Mutational analysis of a nanobody modelled against a Pyrococcus YkgJ family protein

The nanobody covers a surface of the Pyrococcus YkgJ family cysteine cluster protein that combines exposed strands with neighbouring loops rich in charged residues. All structures are computed, and outcomes reflect predicted interfaces rather than measured affinities.

Target sequence: MERLLAKINLKTGELDVIDEDFRFKCIDNCGKCCIENDVPLRDEDIERIKELGYDEDYFVDFTKMVYRGSNFLGYTIKKRPFDDACVFLDPETKMCRIYENRPLACRIYPFKLVKHGDELEIYVRDVDCPGINHPEGVPV

Starting nanobody (VHH): QVQLQESGGGLVQPGGSLRLSCAASGSISSLNKMGWYRQPPGKQREWVATINRDGLLFYADSVKGRFAISRDNAKNTVYLQMNDLKPEDTAVYYCNAKKGNTSSWGQGTQVTVSS

The two are predicted to dock like this:
Amino acid sequence: MERLLAKINLKTGELDVIDEDFRFKCIDNCGKCCIENDVPLRDEDIERIKELGYDEDYFVDFTKMVYRGSNFLGYTIKKRPFDDACVFLDPETKMCRIYENRPLACRIYPFKLVKHGDELEIYVRDVDCPGINHPEGVPV
Amino acid sequence: QVQLQESGGGLVQPGGSLRLSCAASGSISSLNKMGWYRQPPGKQREWVATINRDGLLFYADSVKGRFAISRDNAKNTVYLQMNDLKPEDTAVYYCNAKKGNTSSWGQGTQVTVSS
């Protein structure tokens, strides 16, 4: 089950930490989410990656559309046929070639953000990410 | 490993509709994603649609606006509503479920769109 970690008051910015023991560290040479996830791209993500010098045809999969209900949200990041991994995952080092400029979905993963009025709840997903509860990780 | 059983296939005229069902042997609420693939005659299996744990819906461009994936967690069932069917939609449709590195497939249900 997803586990509640913290709440943020969106008007004051106040952080209410629920799970004070939680730690997270994105592990070098992992790459699991780059293989497992279908990553939606916002327009802002596309423009940011284009500013790095990449052509849209290299990294946008225009054949995979993303919806929430009837609302079109955009397209997904392209994956390589030979290993089904994101085009930006280095197959030797297992590091993201654009880590500091990665899509919002990748920046938030493995967390889930839920808005209730002026309150933002932060959950950790029930997924196989070795960074979850990593002893050298950072707190919420 | 969850067991999957598809149903709802059949013969339909072009422009018609079918609703496919995929019943799971266990709870689907803990699965990372479920989806539909199809294998047209003489061709490789191709992806059609996915619903992930967060409720995001992913569609292949070829079924845009015609197909809708949904789920009912209480019935442990995923659906594919197929509208405005065309002869090129003729295929065996397979349900797929994923949790972590484990992938489960159904046996398939035949959909034939012919006049």

Numbering is sequential along each chain and follows no antibody convention. In the starting model, binder residues 56 to 61, in CDR2 and the adjoining framework, run alongside target residues 63 to 69, with backbone hydrogen bonds to T63, M65 and Y67. Binder K33 forms a salt bridge with target D38, while binder R53 and D54 pair with target D126 and R125, respectively. All mutations are in the binder, and each variant is built from and compared with the parent, the best design up to that point.

(1) G100N replaces a CDR3 glycine that has no steady contact with the target. Applied to the parent, it is predicted to favor binding, and it is kept. The asparagine rests against target D128 and hydrogen-bonds to its backbone, while binder K99 gains a salt bridge with target D126. These additions probably anchor CDR3 to this acidic loop.

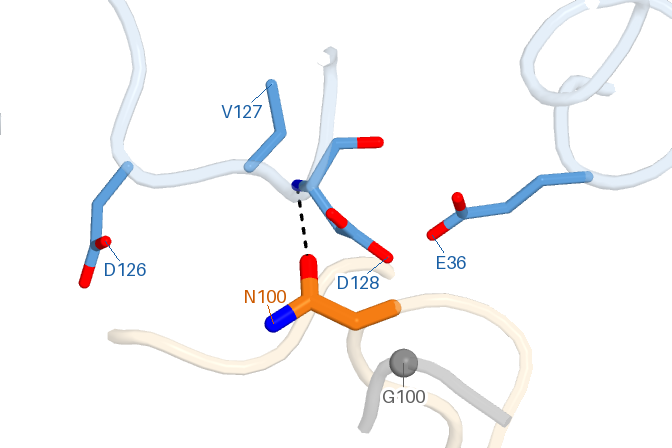
G100N near target E36, D126, V127 and D128, with the old side chain in gray, the new one in orange and target residues in blue, as in all close-ups. In every panel, a dashed line is a polar contact in that particular model; only those that persist from model to model count as bonds in the text.

(2) S30A+L56F changes a CDR1 serine with no steady target contact and a CDR2 leucine that lies against target V66 and R68. In this model, the pair appears to leave the binder much worse at binding. A30 makes no lasting contact either, and F56 keeps target R68 but trades V66 for L73. A poorly fitting ring is a plausible cause, although the two effects are not separated.

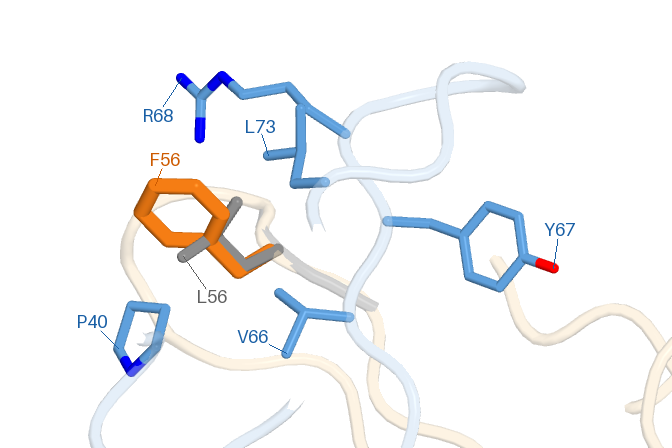
L56F with target P40, V66, Y67, R68 and L73.

(3) D54L removes a CDR2 aspartate that sits near the like-charged target E2, forms a salt bridge with target R125 and hydrogen-bonds through its backbone to target R68. It may render the binder far less potent than the parent, according to the prediction. The variant cannot be placed on the target with confidence. Leucine has no charge to offer R125, which suggests that the salt bridge outweighs any repulsion from E2.

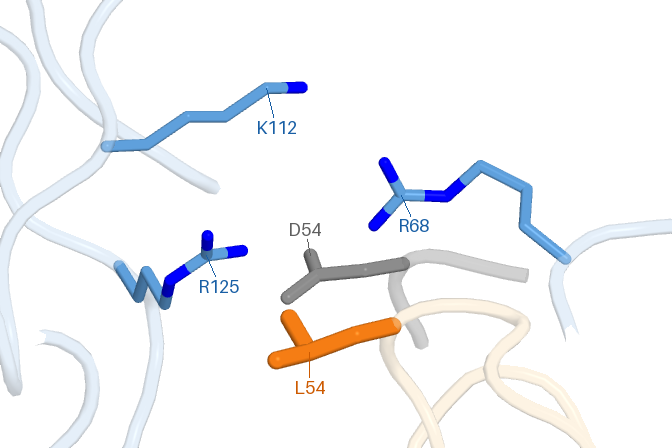
D54L with target R68, K112 and R125.

(4) L56W alters only the leucine that rests against target V66 and R68. Predicted binding is sharply reduced. The tryptophan reaches target P40, V66 and L73 but gives up R68, and binder F58 loses its contact with target K64. Both aromatic replacements at position 56 thus shift the packing, suggesting that the site suits a smaller aliphatic side chain.

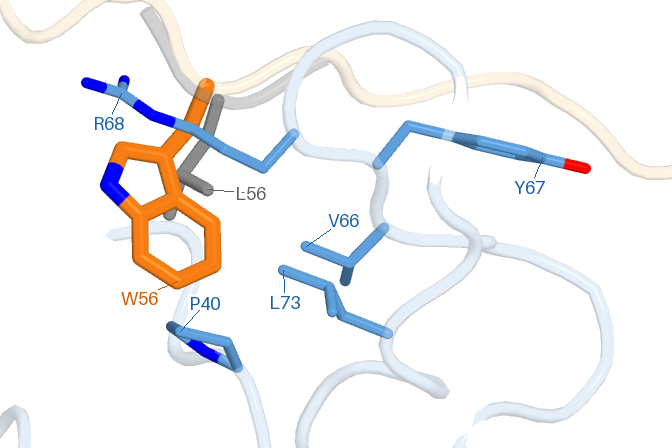
L56W with target P40, V66, Y67, R68 and L73.

(5) G55A adds a methyl group to a CDR2 glycine that only grazes target Y67 and R68. The mutation is predicted to be essentially binding-neutral, and the parent keeps its glycine. Alanine brushes the same two residues, so the methyl seems to be accommodated without adding useful contact.

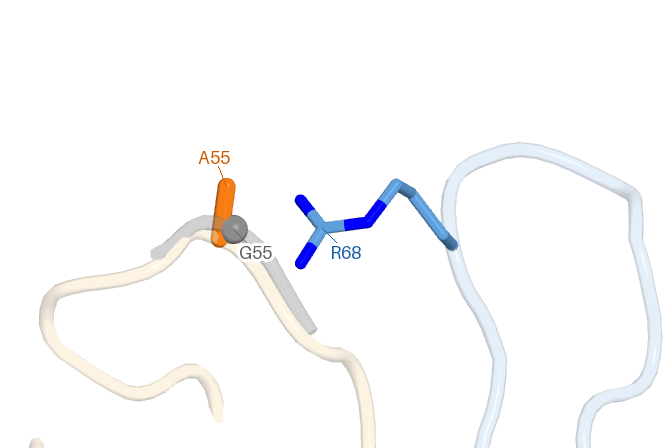
G55A beside target R68.

(6) N32D+N101S changes two asparagines, one in CDR1 that skims target V127 and one in CDR3 that leans on target E36. In this model, the pair appears to improve binding, and both mutations join G100N in the parent. D32 lightly touches target D126 and V127, S101 hydrogen-bonds to target E36, and binder K99 gains a hydrogen bond to the backbone of target D126. The new bonds may help, but neither mutation can be credited alone.

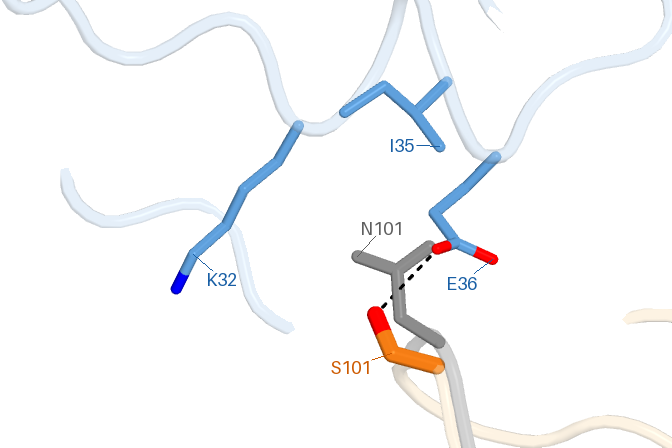
N101S with target K32, I35 and E36.

(7) S101K replaces the serine that hydrogen-bonds to target E36. The model suggests a less potent binder than the parent. Although lysine could in principle pair with that glutamate, it ends up near target K32 and the hydrogen bond disappears. Repulsion between the two lysines is a likely contributor.

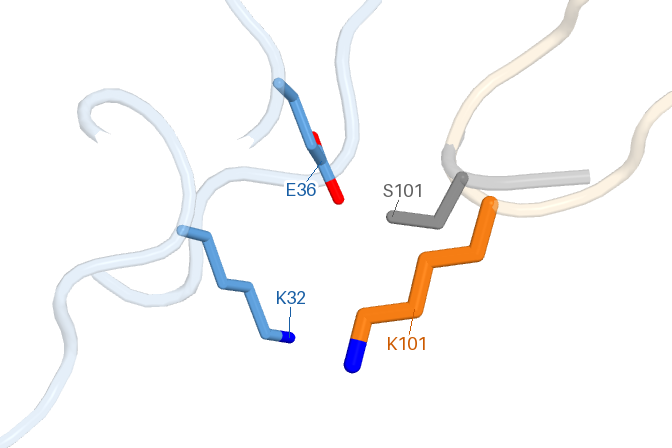
S101K with target K32 and E36.

(8) L57Y+S101D changes the same serine together with a CDR2 leucine that lies against target Y67 and G69 and shares a backbone hydrogen bond with Y67. Computed binding falls steeply. The tyrosine keeps the backbone bond but neither packing contact, while the aspartate brings negative charge close to target E36 and D128. Either change could account for the decline.

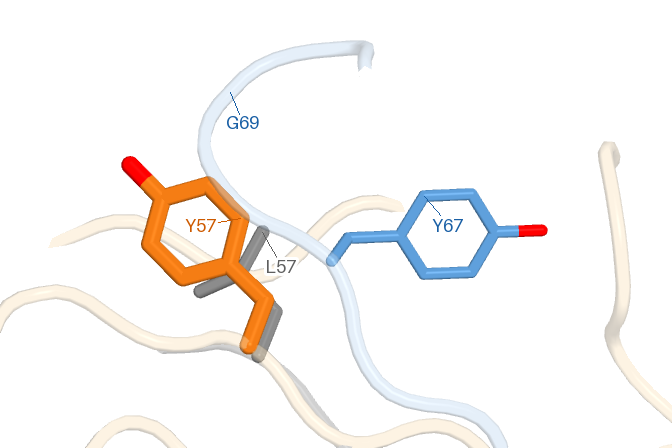
L57Y with target Y67 and G69.

(9) D32S+K33R alters adjacent CDR1 residues. Binder D32 lightly touches target D126 and V127, and binder K33 both bridges to target D38 and hydrogen-bonds to the backbone of target E36. The pair is predicted to disfavor binding strongly. S32 has no steady contact, R33 keeps only the E36 bond, and binder K99 loses its bond to the target D126 backbone. Arginine's bulkier tip may be unable to pair with D38 here, though D32S could share the responsibility.

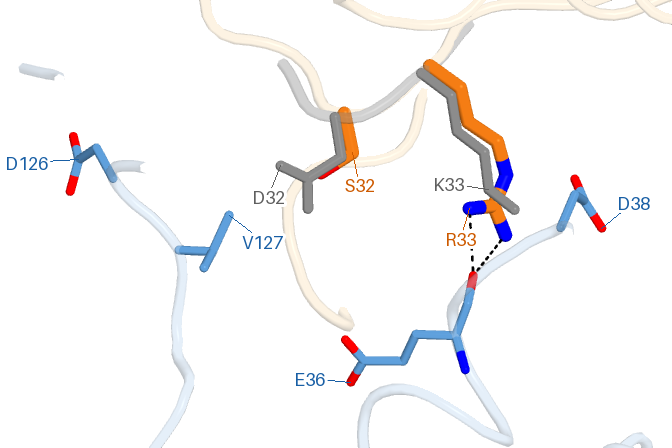
D32S+K33R with target E36, D38, D126 and V127.

(10) L57S shortens the side chain that lies against target Y67 and G69. In this model, it appears to leave the binder worse at binding. The backbone hydrogen bond with Y67 survives, but both packing contacts go. The leucine therefore seems to contribute a nonpolar fit that backbone pairing cannot replace.

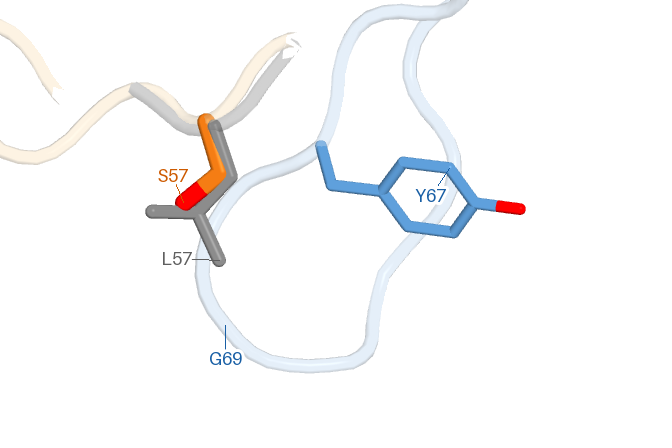
L57S with target Y67 and G69.

(11) F58I replaces a CDR2 phenylalanine that spans target D38, K64, V66 and T76. The resulting binder is expected to be much less potent than the parent. Isoleucine reaches only D38 and V66, and binder L57 loses contact with target G69. The broad, flat ring probably covers a patch too wide for a shorter, branched side chain.

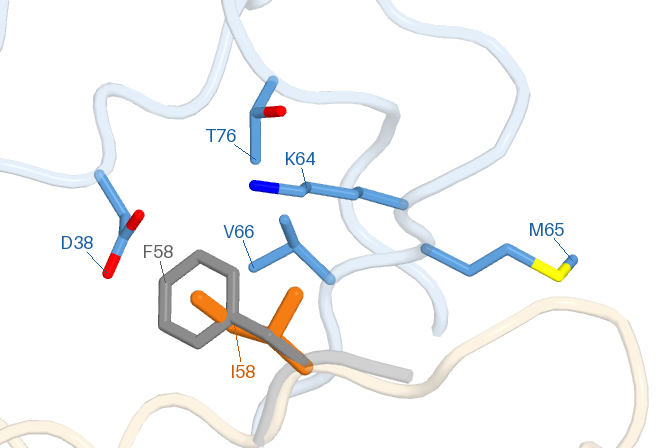
F58I with target D38, K64, M65, V66 and T76.

(12) L57Y+F58L changes both of these neighbours, the leucine against target Y67 and G69 and the ring across target D38, K64, V66 and T76. Modelled binding is greatly reduced. Y57 retains only its backbone bond, and L58 touches only D38 and V66. Binder R53 gains a salt bridge with target D126, but binder K99 and N100 lose their bonds to target D126 and D128. Reduced CDR2 packing and a loosened CDR3 may both contribute.

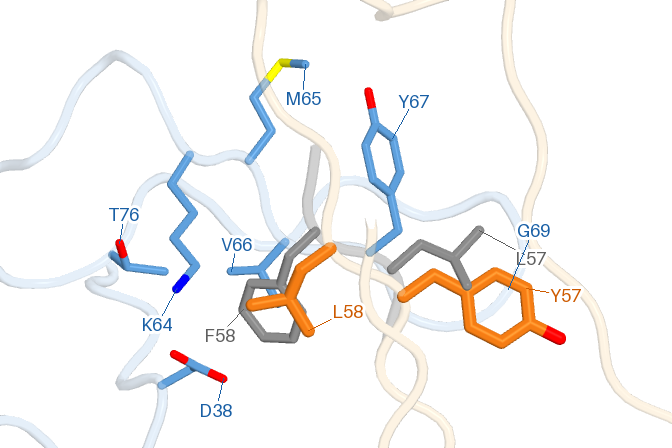
L57Y+F58L with target D38, K64, V66, Y67, G69 and T76.

(13) D54L+S101Y replaces the aspartate bonded to target R68 and R125 and the serine bonded to target E36. Applied to the parent, the pair is predicted to disfavor binding heavily. No reliable bound arrangement emerges. D54L alone had the same effect, so little can be inferred about the tyrosine.

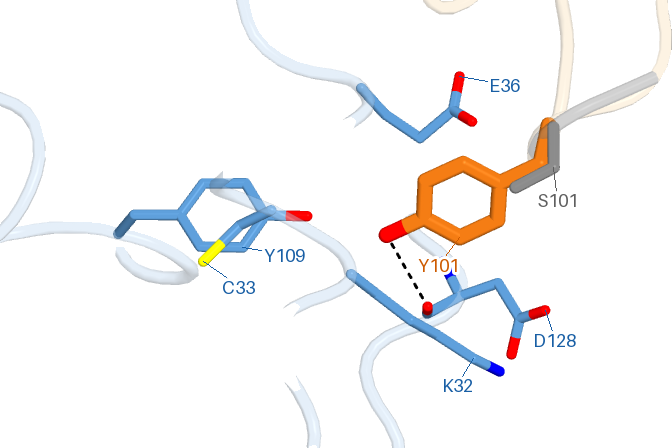
S101Y with target K32, C33, E36, Y109 and D128.

(14) T102D places a negative charge at a CDR3 position with no steady target contact. In this model, it appears to make the binder better at binding, and it is carried forward. The aspartate also stays clear of the target, and the hydrogen bond between binder S101 and target E36 is lost. The contacts do not explain the gain, but they suggest that this bond is dispensable.

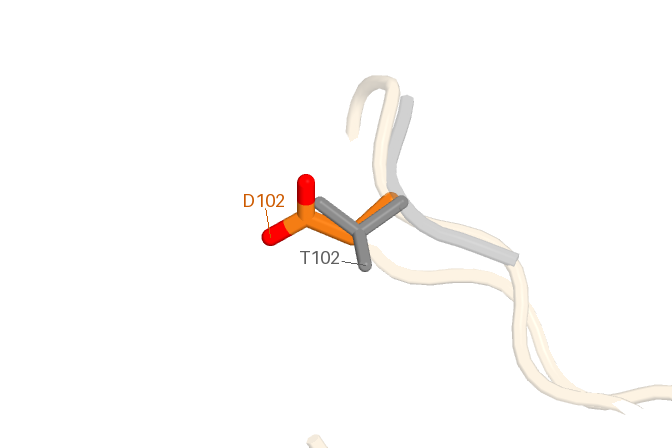
T102D, with no target residue close enough to be drawn.

(15) R53Q neutralizes a CDR2 arginine that, in the current parent, rests against target E2 and forms salt bridges with E2 and D126. By prediction, it may render the binder more potent, and it enters the parent. The glutamine gives up those contacts and hydrogen-bonds to target R125. A neutral amide may suit the neighbourhood of that arginine better than a second positive charge does.

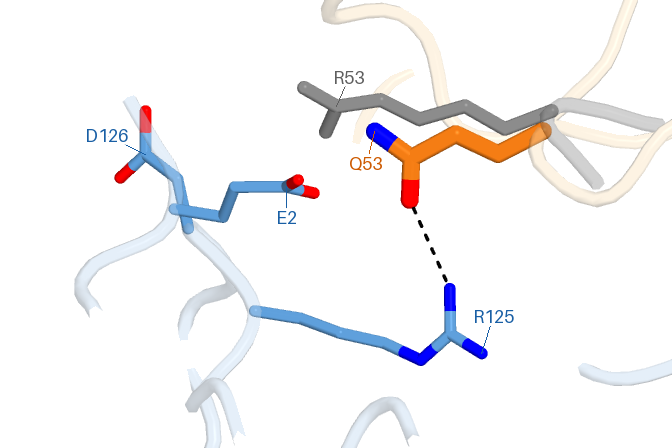
R53Q with target E2, R125 and D126.

(16) L57Y, now on its own, replaces the leucine that contacts target Y67 and G69. Predicted binding drops markedly. As before, only the backbone bond with Y67 remains, so this mutation may have been enough to explain the declines in variants 8 and 12. Since neither serine nor tyrosine preserves the packing, the position appears to depend on leucine's size and shape.

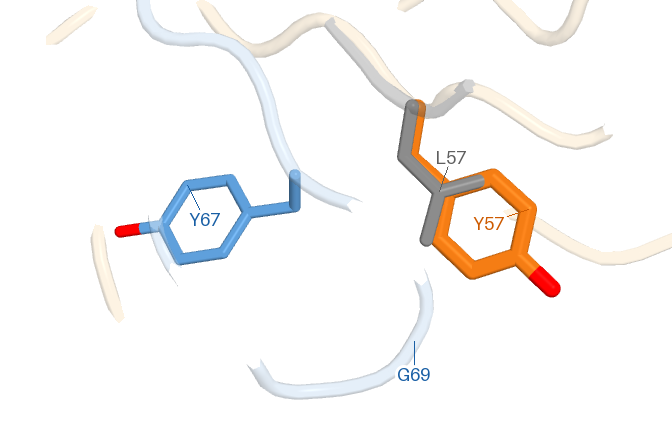
L57Y with target Y67 and G69.

(17) L57I+F58A exchanges that leucine for its isomer and trims the ring covering target D38, K64, V66 and T76 to a methyl group. The combination is predicted to be strongly unfavorable for binding, and the model finds no convincing placement on the target. Loss of the ring is a likely cause, given F58I, but the effect of L57I is not isolated.

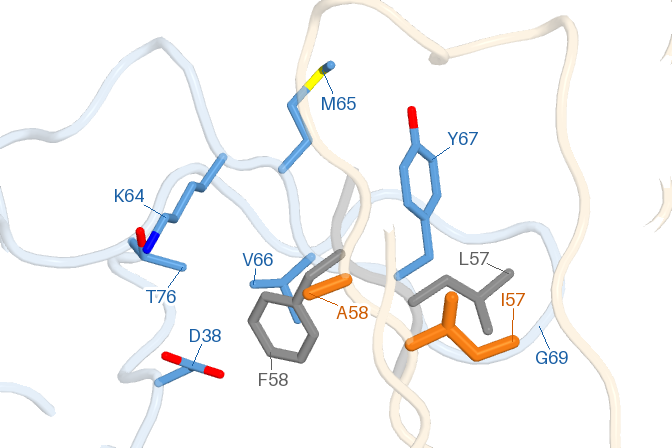
L57I+F58A with target D38, K64, V66, Y67, G69 and T76.

The best design is variant 15, which carries N32D+R53Q+G100N+N101S+T102D. It is predicted to bind far better than the starting nanobody, and its interface is modelled with confidence.

Final sequence: QVQLQESGGGLVQPGGSLRLSCAASGSISSLDKMGWYRQPPGKQREWVATINQDGLLFYADSVKGRFAISRDNAKNTVYLQMNDLKPEDTAVYYCNAKKNSDSSWGQGTQVTVSS

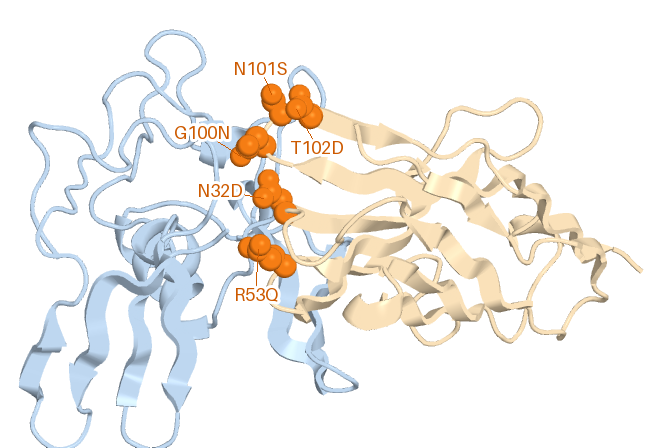
The final complex, with the target in pale blue, the binder in pale orange and side chains that differ from the start as orange spheres.

Against this target, the predictions favor a binder that pairs with the exposed strand and covers it with closely fitting nonpolar side chains. Binder L57, Y59 and D61 supply backbone bonds to target Y67, M65 and T63. Leucine is preferred at binder position 56, against target V66 and R68, and at 57, against target Y67 and G69. Position 58 is best served by phenylalanine spanning target D38, K64, V66 and T76.

Around this core, the models favor specific polar partners: binder D54 and a neutral Q53 for target R125, binder K33 for target D38, and binder K99 and N100 for the backbone of target D126 and D128. Aspartate at binder position 102 helps for reasons the contacts leave open, and D32 and S101 are supported as a pair. The predictions argue against aromatic rings at binder positions 56 and 57, serine at 57, smaller aliphatic residues at 58, leucine in place of the charge at 54, and lysine at 101. Arginine at 33 and aspartate at 101 are also suspect, although each was tried only alongside another mutation.